# Replacing interface residues in a minibinder for a YCII-related protein

The target is a YCII-related domain-containing protein from Bacillales, possibly one domain of it: MKFVIHFTTGTAWKQGQPHWKQGLVPHREYVREALAKGILIAGGPFMDHTGGLIILEVDSIEEAQEFAENDPAVIDKKFEAAIYPWEPLEGIFN

The starting binder is an 84-residue minibinder: PSQEEIEEKVERFLVKLEKETDAFLFSDTVYDMLEFLLERGQYGLILKVAREARKLSKKRAPGYVDELEEIIKDVKQQAAEAAQ

The site includes a target loop bearing H19, W20, K21, G23 and L24, and a helical stretch bearing V25, R28, V31, R32 and L35. Target L40, G43, P45, M47 and H49 lie in nearby strands and loops. The binder faces them with helix 2 (contact positions 24 to 38) and helix 4 (64 to 78).

All structures and outcomes here are computed, and none comes from an experiment. Each mutant is made from and compared with the reference, the best design up to that point.

## L34I and I71R

Q: Binder L34 and I71 both rest against target W20. What happens with L34I and I71R?

A: Predicted affinity decreases sharply, and the mutant cannot be placed reliably on the target. Putting charged arginine into the greasy surroundings of W20 is a plausible cause, though L34I may contribute.

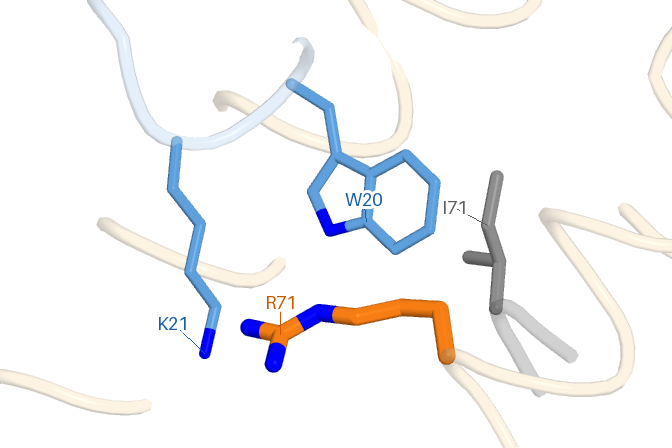
I71R near target W20 and K21, with the old side chain gray, the new one orange and target residues blue. The close-ups each come from a single predicted structure, whose polar contacts are dashed; the text follows the consensus of the predictions, so the two can differ.

## Y31W and L34V

Q: Binder Y31 lies against target H19, W20 and R28, and binder L34 against W20. How do Y31W and L34V fare?

A: Predicted affinity hardly moves, so the reference stays. The tryptophan keeps target H19 and R28 and trades W20 for P45, while the valine still reaches W20. Both positions seem to allow some hydrophobic variation.

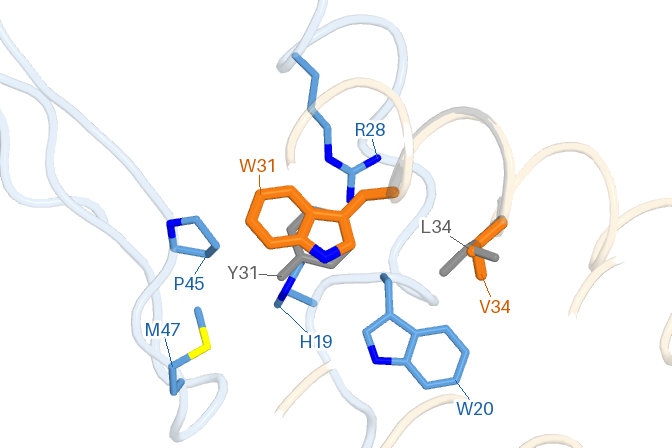
Y31W and L34V with target H19, W20, R28 and P45.

## D32Q and D74E

Q: Binder D32 touches target V25 and forms salt bridges with R28 and R32, while binder D74 pairs with target K21. What follows from D32Q and D74E?

A: There is a large decrease in predicted affinity. The glutamate preserves the K21 bridge, but the glutamine only grazes target R28, E29 and R32. Losing the charge between two arginines is the likelier cost.

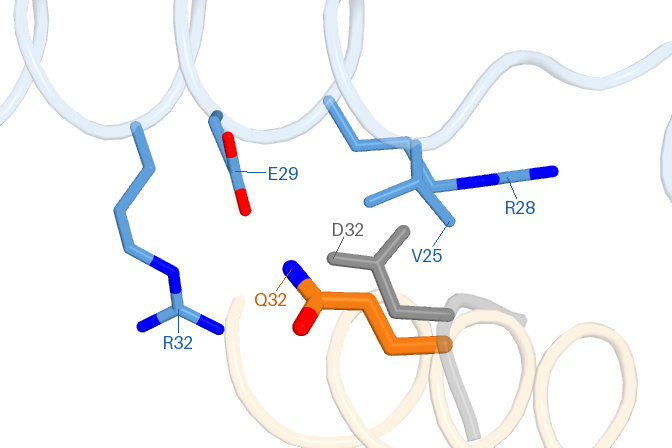
D32Q with target V25, R28, E29 and R32.

## F24I, Y31F and E67Q

Q: Binder F24 nestles among target V31, L35, L40 and G43. Binder Y31 meets target H19, W20 and R28, and binder E67 hydrogen-bonds to H19 and touches M47. What do F24I, Y31F and E67Q do?

A: Predicted affinity decreases steeply. The new phenylalanine keeps the tyrosine's partners and the glutamine still bonds to target H19, but the isoleucine merely brushes G43. The vacated hydrophobic patch probably matters most.

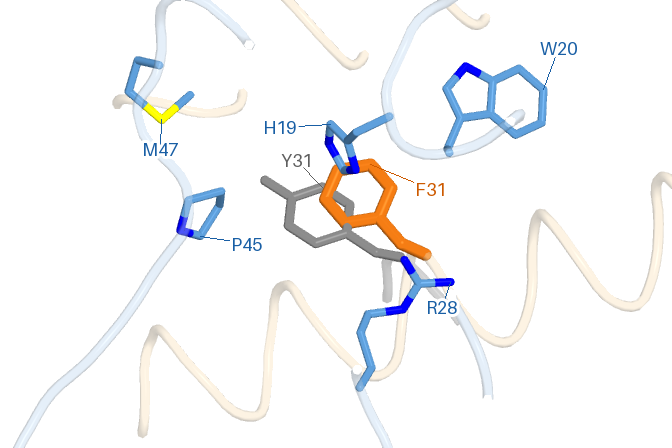
Y31F with target H19, W20 and R28.

## L34M and E67D

Q: Binder L34 touches target W20, and binder E67 contacts target H19 and M47. What comes of L34M and E67D?

A: The mutant matches the reference in predicted affinity and is not kept. Methionine maintains the W20 contact, and the shorter aspartate hydrogen-bonds to target H49 instead, apparently an even exchange.

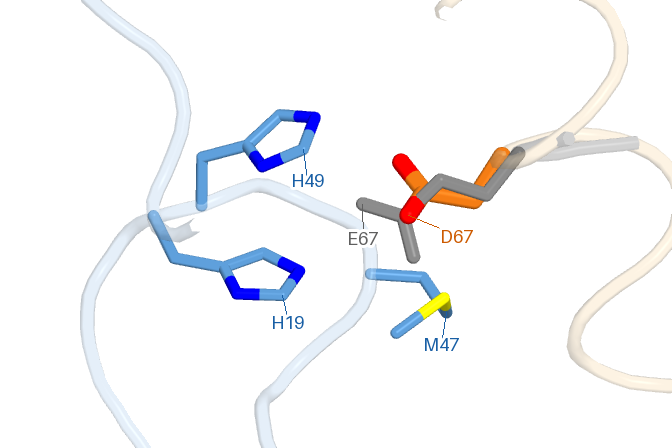
E67D with target H19, M47 and H49.

## E35Y and Q78R

Q: Binder E35 lies along target W20, G23 and V25, bonds to the backbone of Q22, G23 and L24, and pairs with R28. Binder Q78 hydrogen-bonds to target K21. What about E35Y and Q78R?

A: Predicted affinity decreases. The tyrosine leans on target K21, G23 and V25 without the backbone bonds or salt bridge, and the arginine brings positive charge close to K21. Either could be costly.

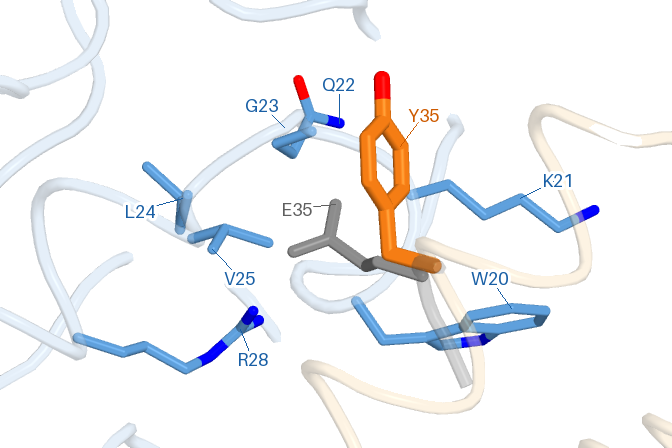
E35Y with target K21, G23, L24, V25 and R28.

## E67L and V75I

Q: Binder E67 contacts target H19 and M47, and binder V75 touches target W20. How do E67L and V75I compare?

A: Predicted affinity is essentially unchanged, and the reference stands. Leucine retains only M47, while isoleucine stays on W20. The hydrogen bond to H19 appears dispensable here.

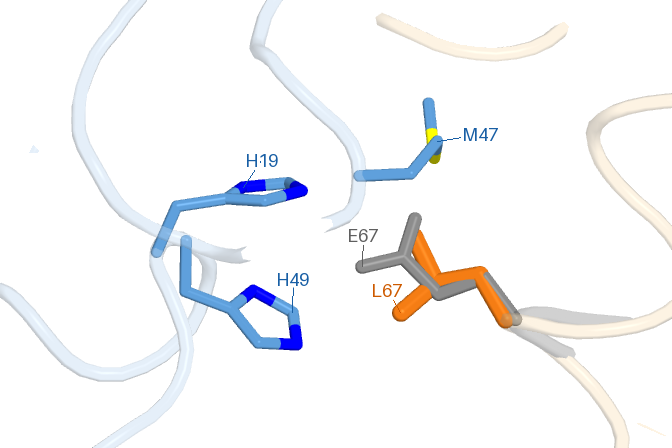
E67L with target H19, M47 and H49.

## D28W and L38I

Q: Binder D28 lies against target R28 and pairs with R32, while binder L38 covers target W20 and K21. What results from D28W and L38I?

A: A large decrease in predicted affinity results. Tryptophan meets target R28 and V31, but isoleucine scarcely reaches W20, and binder L25 and T29 lose target R32. The bulky ring may displace its neighbours, or the branched isoleucine may fit the loop poorly.

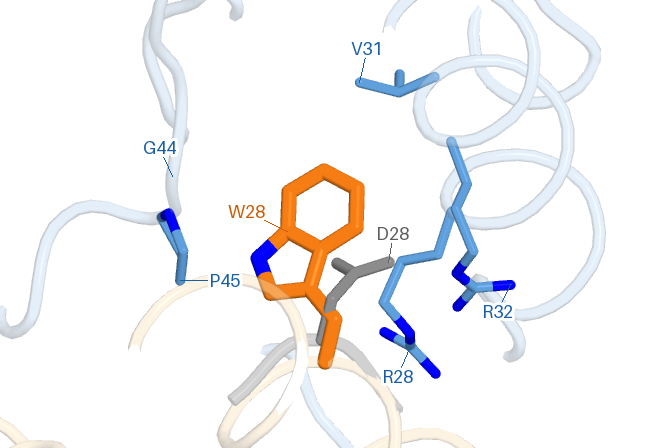
D28W with target R28, V31 and R32.

## F24S, D32Q and E35Y

Q: Binder F24 fills the hydrophobic patch, D32 pairs with target R28 and R32, and E35 bonds to the target's loop backbone and R28. What happens with F24S, D32Q and E35Y?

A: Predicted affinity decreases greatly. The binder shifts on the target, serine makes only faint contact, and the salt bridges from binder positions 32 and 35 vanish. New hydrogen bonds, including one from the glutamine to target E29, evidently fail to compensate.

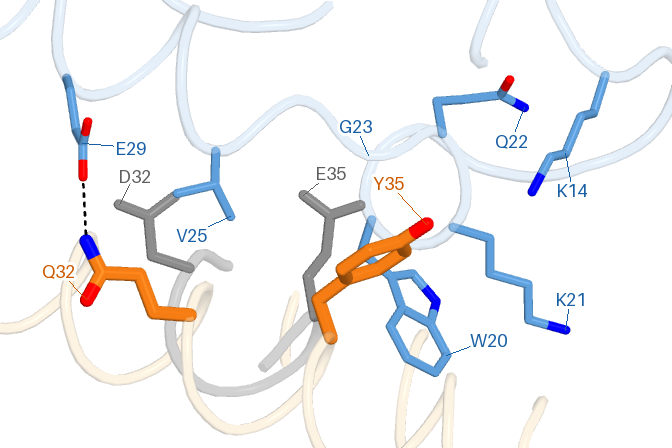
E35Y and D32Q with target K21, G23, V25 and E29.

## L25E and D74S

Q: Binder L25 sits against target R32 and L35, and binder D74 pairs with target K21. Where do L25E and D74S lead?

A: They bring a steep decrease in predicted affinity. Both new side chains hardly reach those partners, and glutamate forms no salt bridge with R32. Lost hydrophobic contact and the lost K21 bridge may both count.

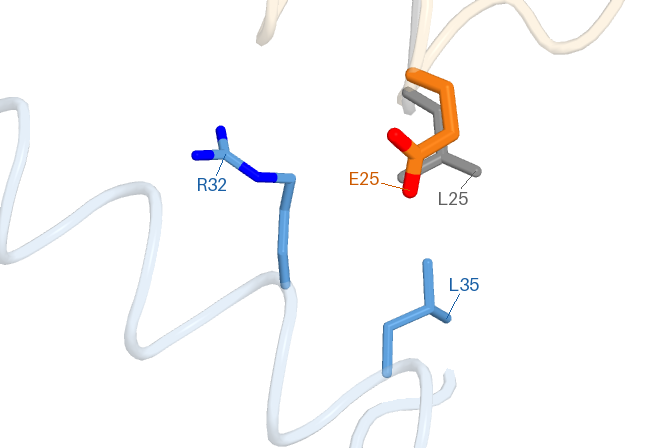
L25E with target R32 and L35.

## Y31I and Q78Y

Q: Binder Y31 contacts target H19, W20 and R28, and binder Q78 bonds to target K21. What is the effect of Y31I and Q78Y?

A: Predicted affinity decreases heavily, with no dependable bound structure to inspect. Position 31 may need a broad ring, or position 78 may not accommodate one.

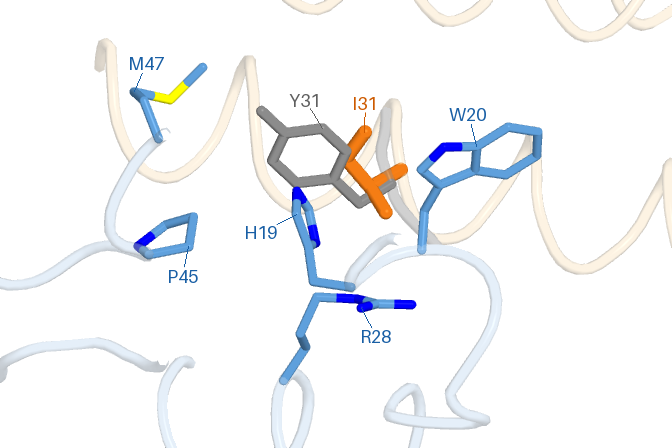
Y31I with target H19, W20 and R28.

## Y64F and E67D

Q: Binder Y64 touches target M47, and binder E67 contacts target H19 and M47. How do Y64F and E67D perform?

A: Predicted affinity increases, and this mutant becomes the reference. Aspartate keeps both contacts, while phenylalanine has no lasting target partner. Binder D28 gains packing against target R32, and binder Y31 against P45. A subtle resettling may help, but the contacts offer no clear explanation.

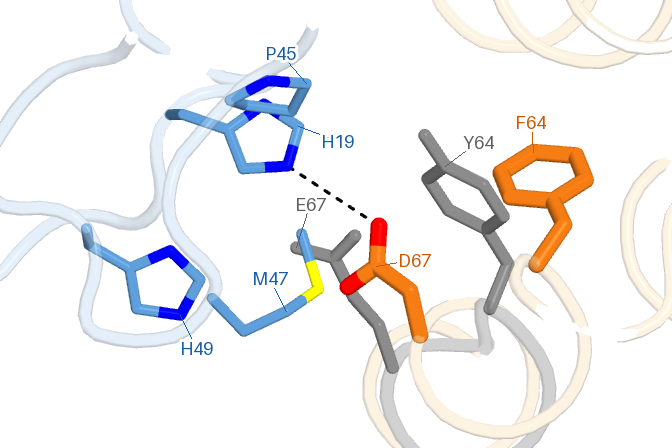
E67D and Y64F with target H19, P45 and M47.

## E35Q and L38H

Q: In the new reference, binder E35 bonds to the backbone of target G23 and L24 and pairs with R28. Binder L38 covers target W20 and K21. What do E35Q and L38H bring?

A: Predicted affinity decreases by a wide margin. Glutamine hydrogen-bonds to target R28 and the L24 and V25 backbone, and histidine keeps the leucine's partners. The salt bridge goes, as does binder F24's contact with target G43, but the size of the drop is hard to explain.

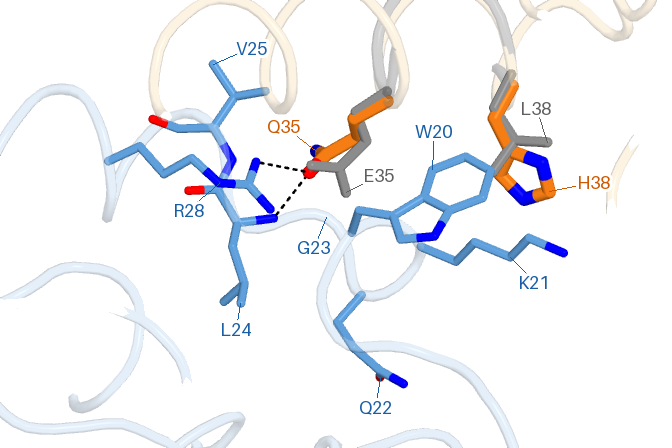
E35Q and L38H with target W20, K21, L24, V25 and R28.

## L38H and F64I

Q: Binder L38 lies on target W20 and K21, while binder F64 has no regular target partner. What follows from L38H and F64I?

A: The mutant shows a decrease in predicted affinity. Histidine retains both contacts and isoleucine gains target M47, so the contacts do not account for the result.

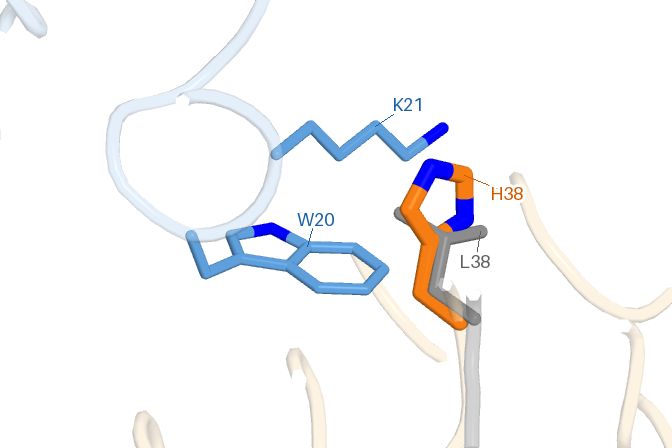
L38H with target W20 and K21.

## D28Y and L38H

Q: Binder D28 touches target R28 and R32, forming a salt bridge with the latter, and binder L38 covers target W20 and K21. How do D28Y and L38H fare?

A: Predicted affinity increases, and both replacements enter the reference. Tyrosine gives up the bridge and lies against target R28 and V31, while histidine stays on W20 and K21. The ring may supply useful hydrophobic contact, but tryptophan reached the same partners in a poorer mutant, so exact fit or the residue at 38 probably matters too.

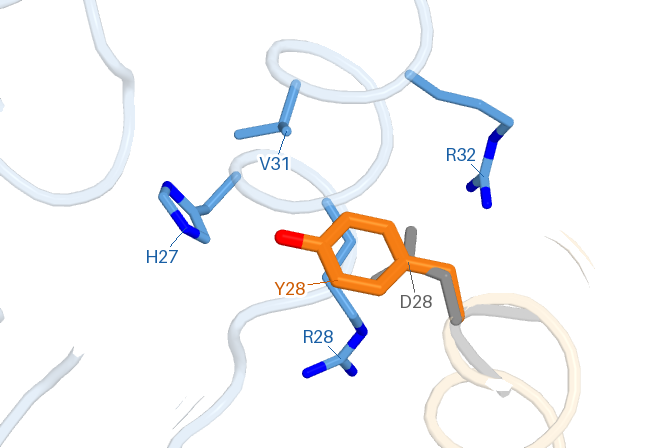
D28Y with target R28, V31 and R32.

## E35Q, F64I and Q78E

Q: Binder E35 bonds to the target's loop backbone and pairs with R28, binder F64 lacks a steady contact, and binder Q78 bonds to target K21. What comes of E35Q, F64I and Q78E?

A: An increase in predicted affinity carries all three into the reference. Glutamine hydrogen-bonds to target R28 and the L24 backbone, isoleucine stays off the target, and glutamate forms a salt bridge with K21. That bridge is a plausible contributor, since the other replacements each appeared in poorer mutants, but its effect is not isolated.

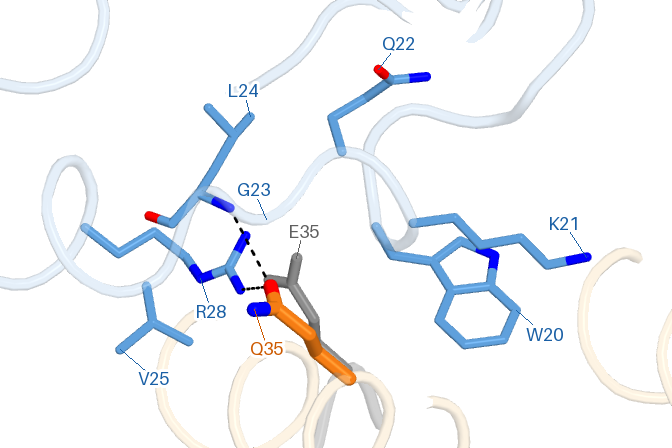
E35Q with target G23, L24, V25 and R28.

## Y28D and H38L

Q: Binder Y28 rests on target R28 and V31, and binder H38 on target W20 and K21. What happens when Y28D and H38L restore the starting residues?

A: Predicted affinity decreases sharply, so the reference stays. Aspartate regains the bridge to target R32 but loses V31, and leucine keeps the histidine's partners. This supports tyrosine and histidine as a pair without separating their roles.

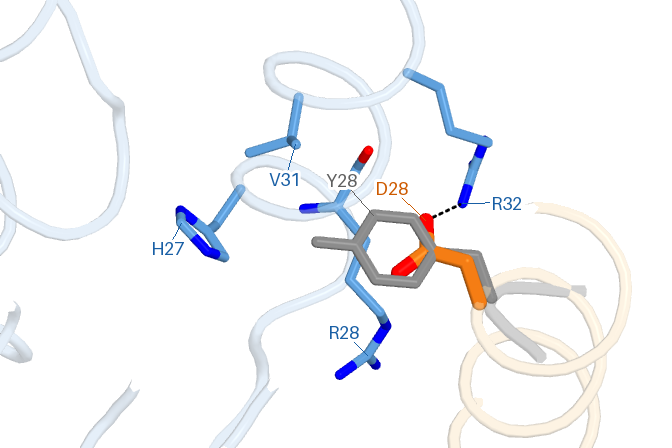
Y28D with target R28, V31 and R32.

## E70Q and E78W

Q: Binder E70 has no consistent target contact, and binder E78 pairs with target K21. What do E70Q and E78W do?

A: The decrease in predicted affinity is large, and the mutant has no reliable placement. Replacing the lysine's acidic partner with a bulky ring is a likely cause, though E70Q also removes a negative charge.

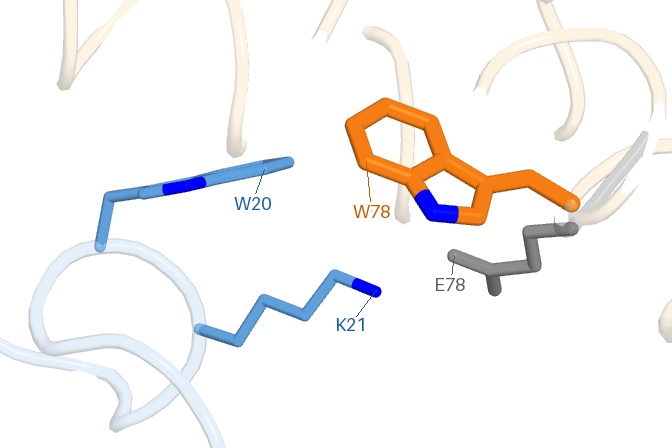
E78W with target W20 and K21.

## The resulting design

The best design overall carries D28Y, E35Q, L38H, Y64I, E67D and Q78E. Its interface is confidently modelled, and its predicted affinity is far above that of the starting binder.

Its sequence is: PSQEEIEEKVERFLVKLEKETDAFLFSYTVYDMLQFLHERGQYGLILKVAREARKLSKKRAPGIVDDLEEIIKDVKQEAAEAAQ

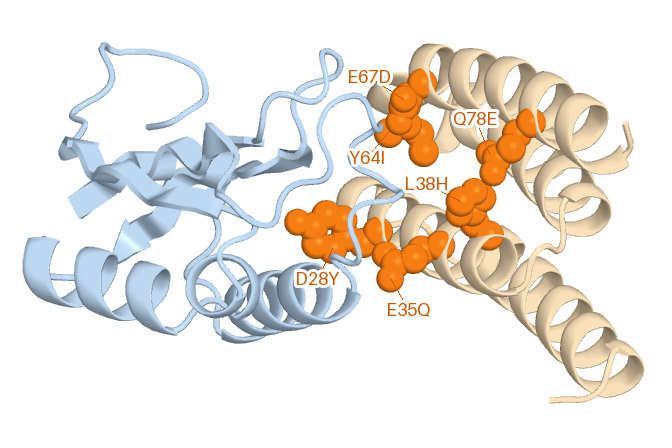
The whole complex, with the target pale blue, the binder pale orange and side chains that differ from the start as orange spheres.

## What this target wants from a binder

Because replacements came in groups, preferences at single positions are inferences. Along helix 2, the predictions favor phenylalanine at 24 for the patch of target V31, L35, L40 and G43, with leucine beside it at 25. They favor an aromatic ring at 31 and aspartate at 32, between target R28 and R32. Tyrosine at 28 with histidine at 38 is preferred to the starting pair. Position 35 suits glutamate or, in the right company, glutamine, both able to bond to the target's loop backbone and R28.

Around target W20, the predictions favor hydrophobic side chains at binder 34, 71 and 75, and beside target K21, acids at 74 and 78. Binder 67 tolerates varied side chains, and 64 needs no direct contact.

The predictions argue against smaller side chains at binder 24, charge at 25 or 71, removing the acid at 32, tyrosine at 35, and positive or bulky aromatic residues at 78.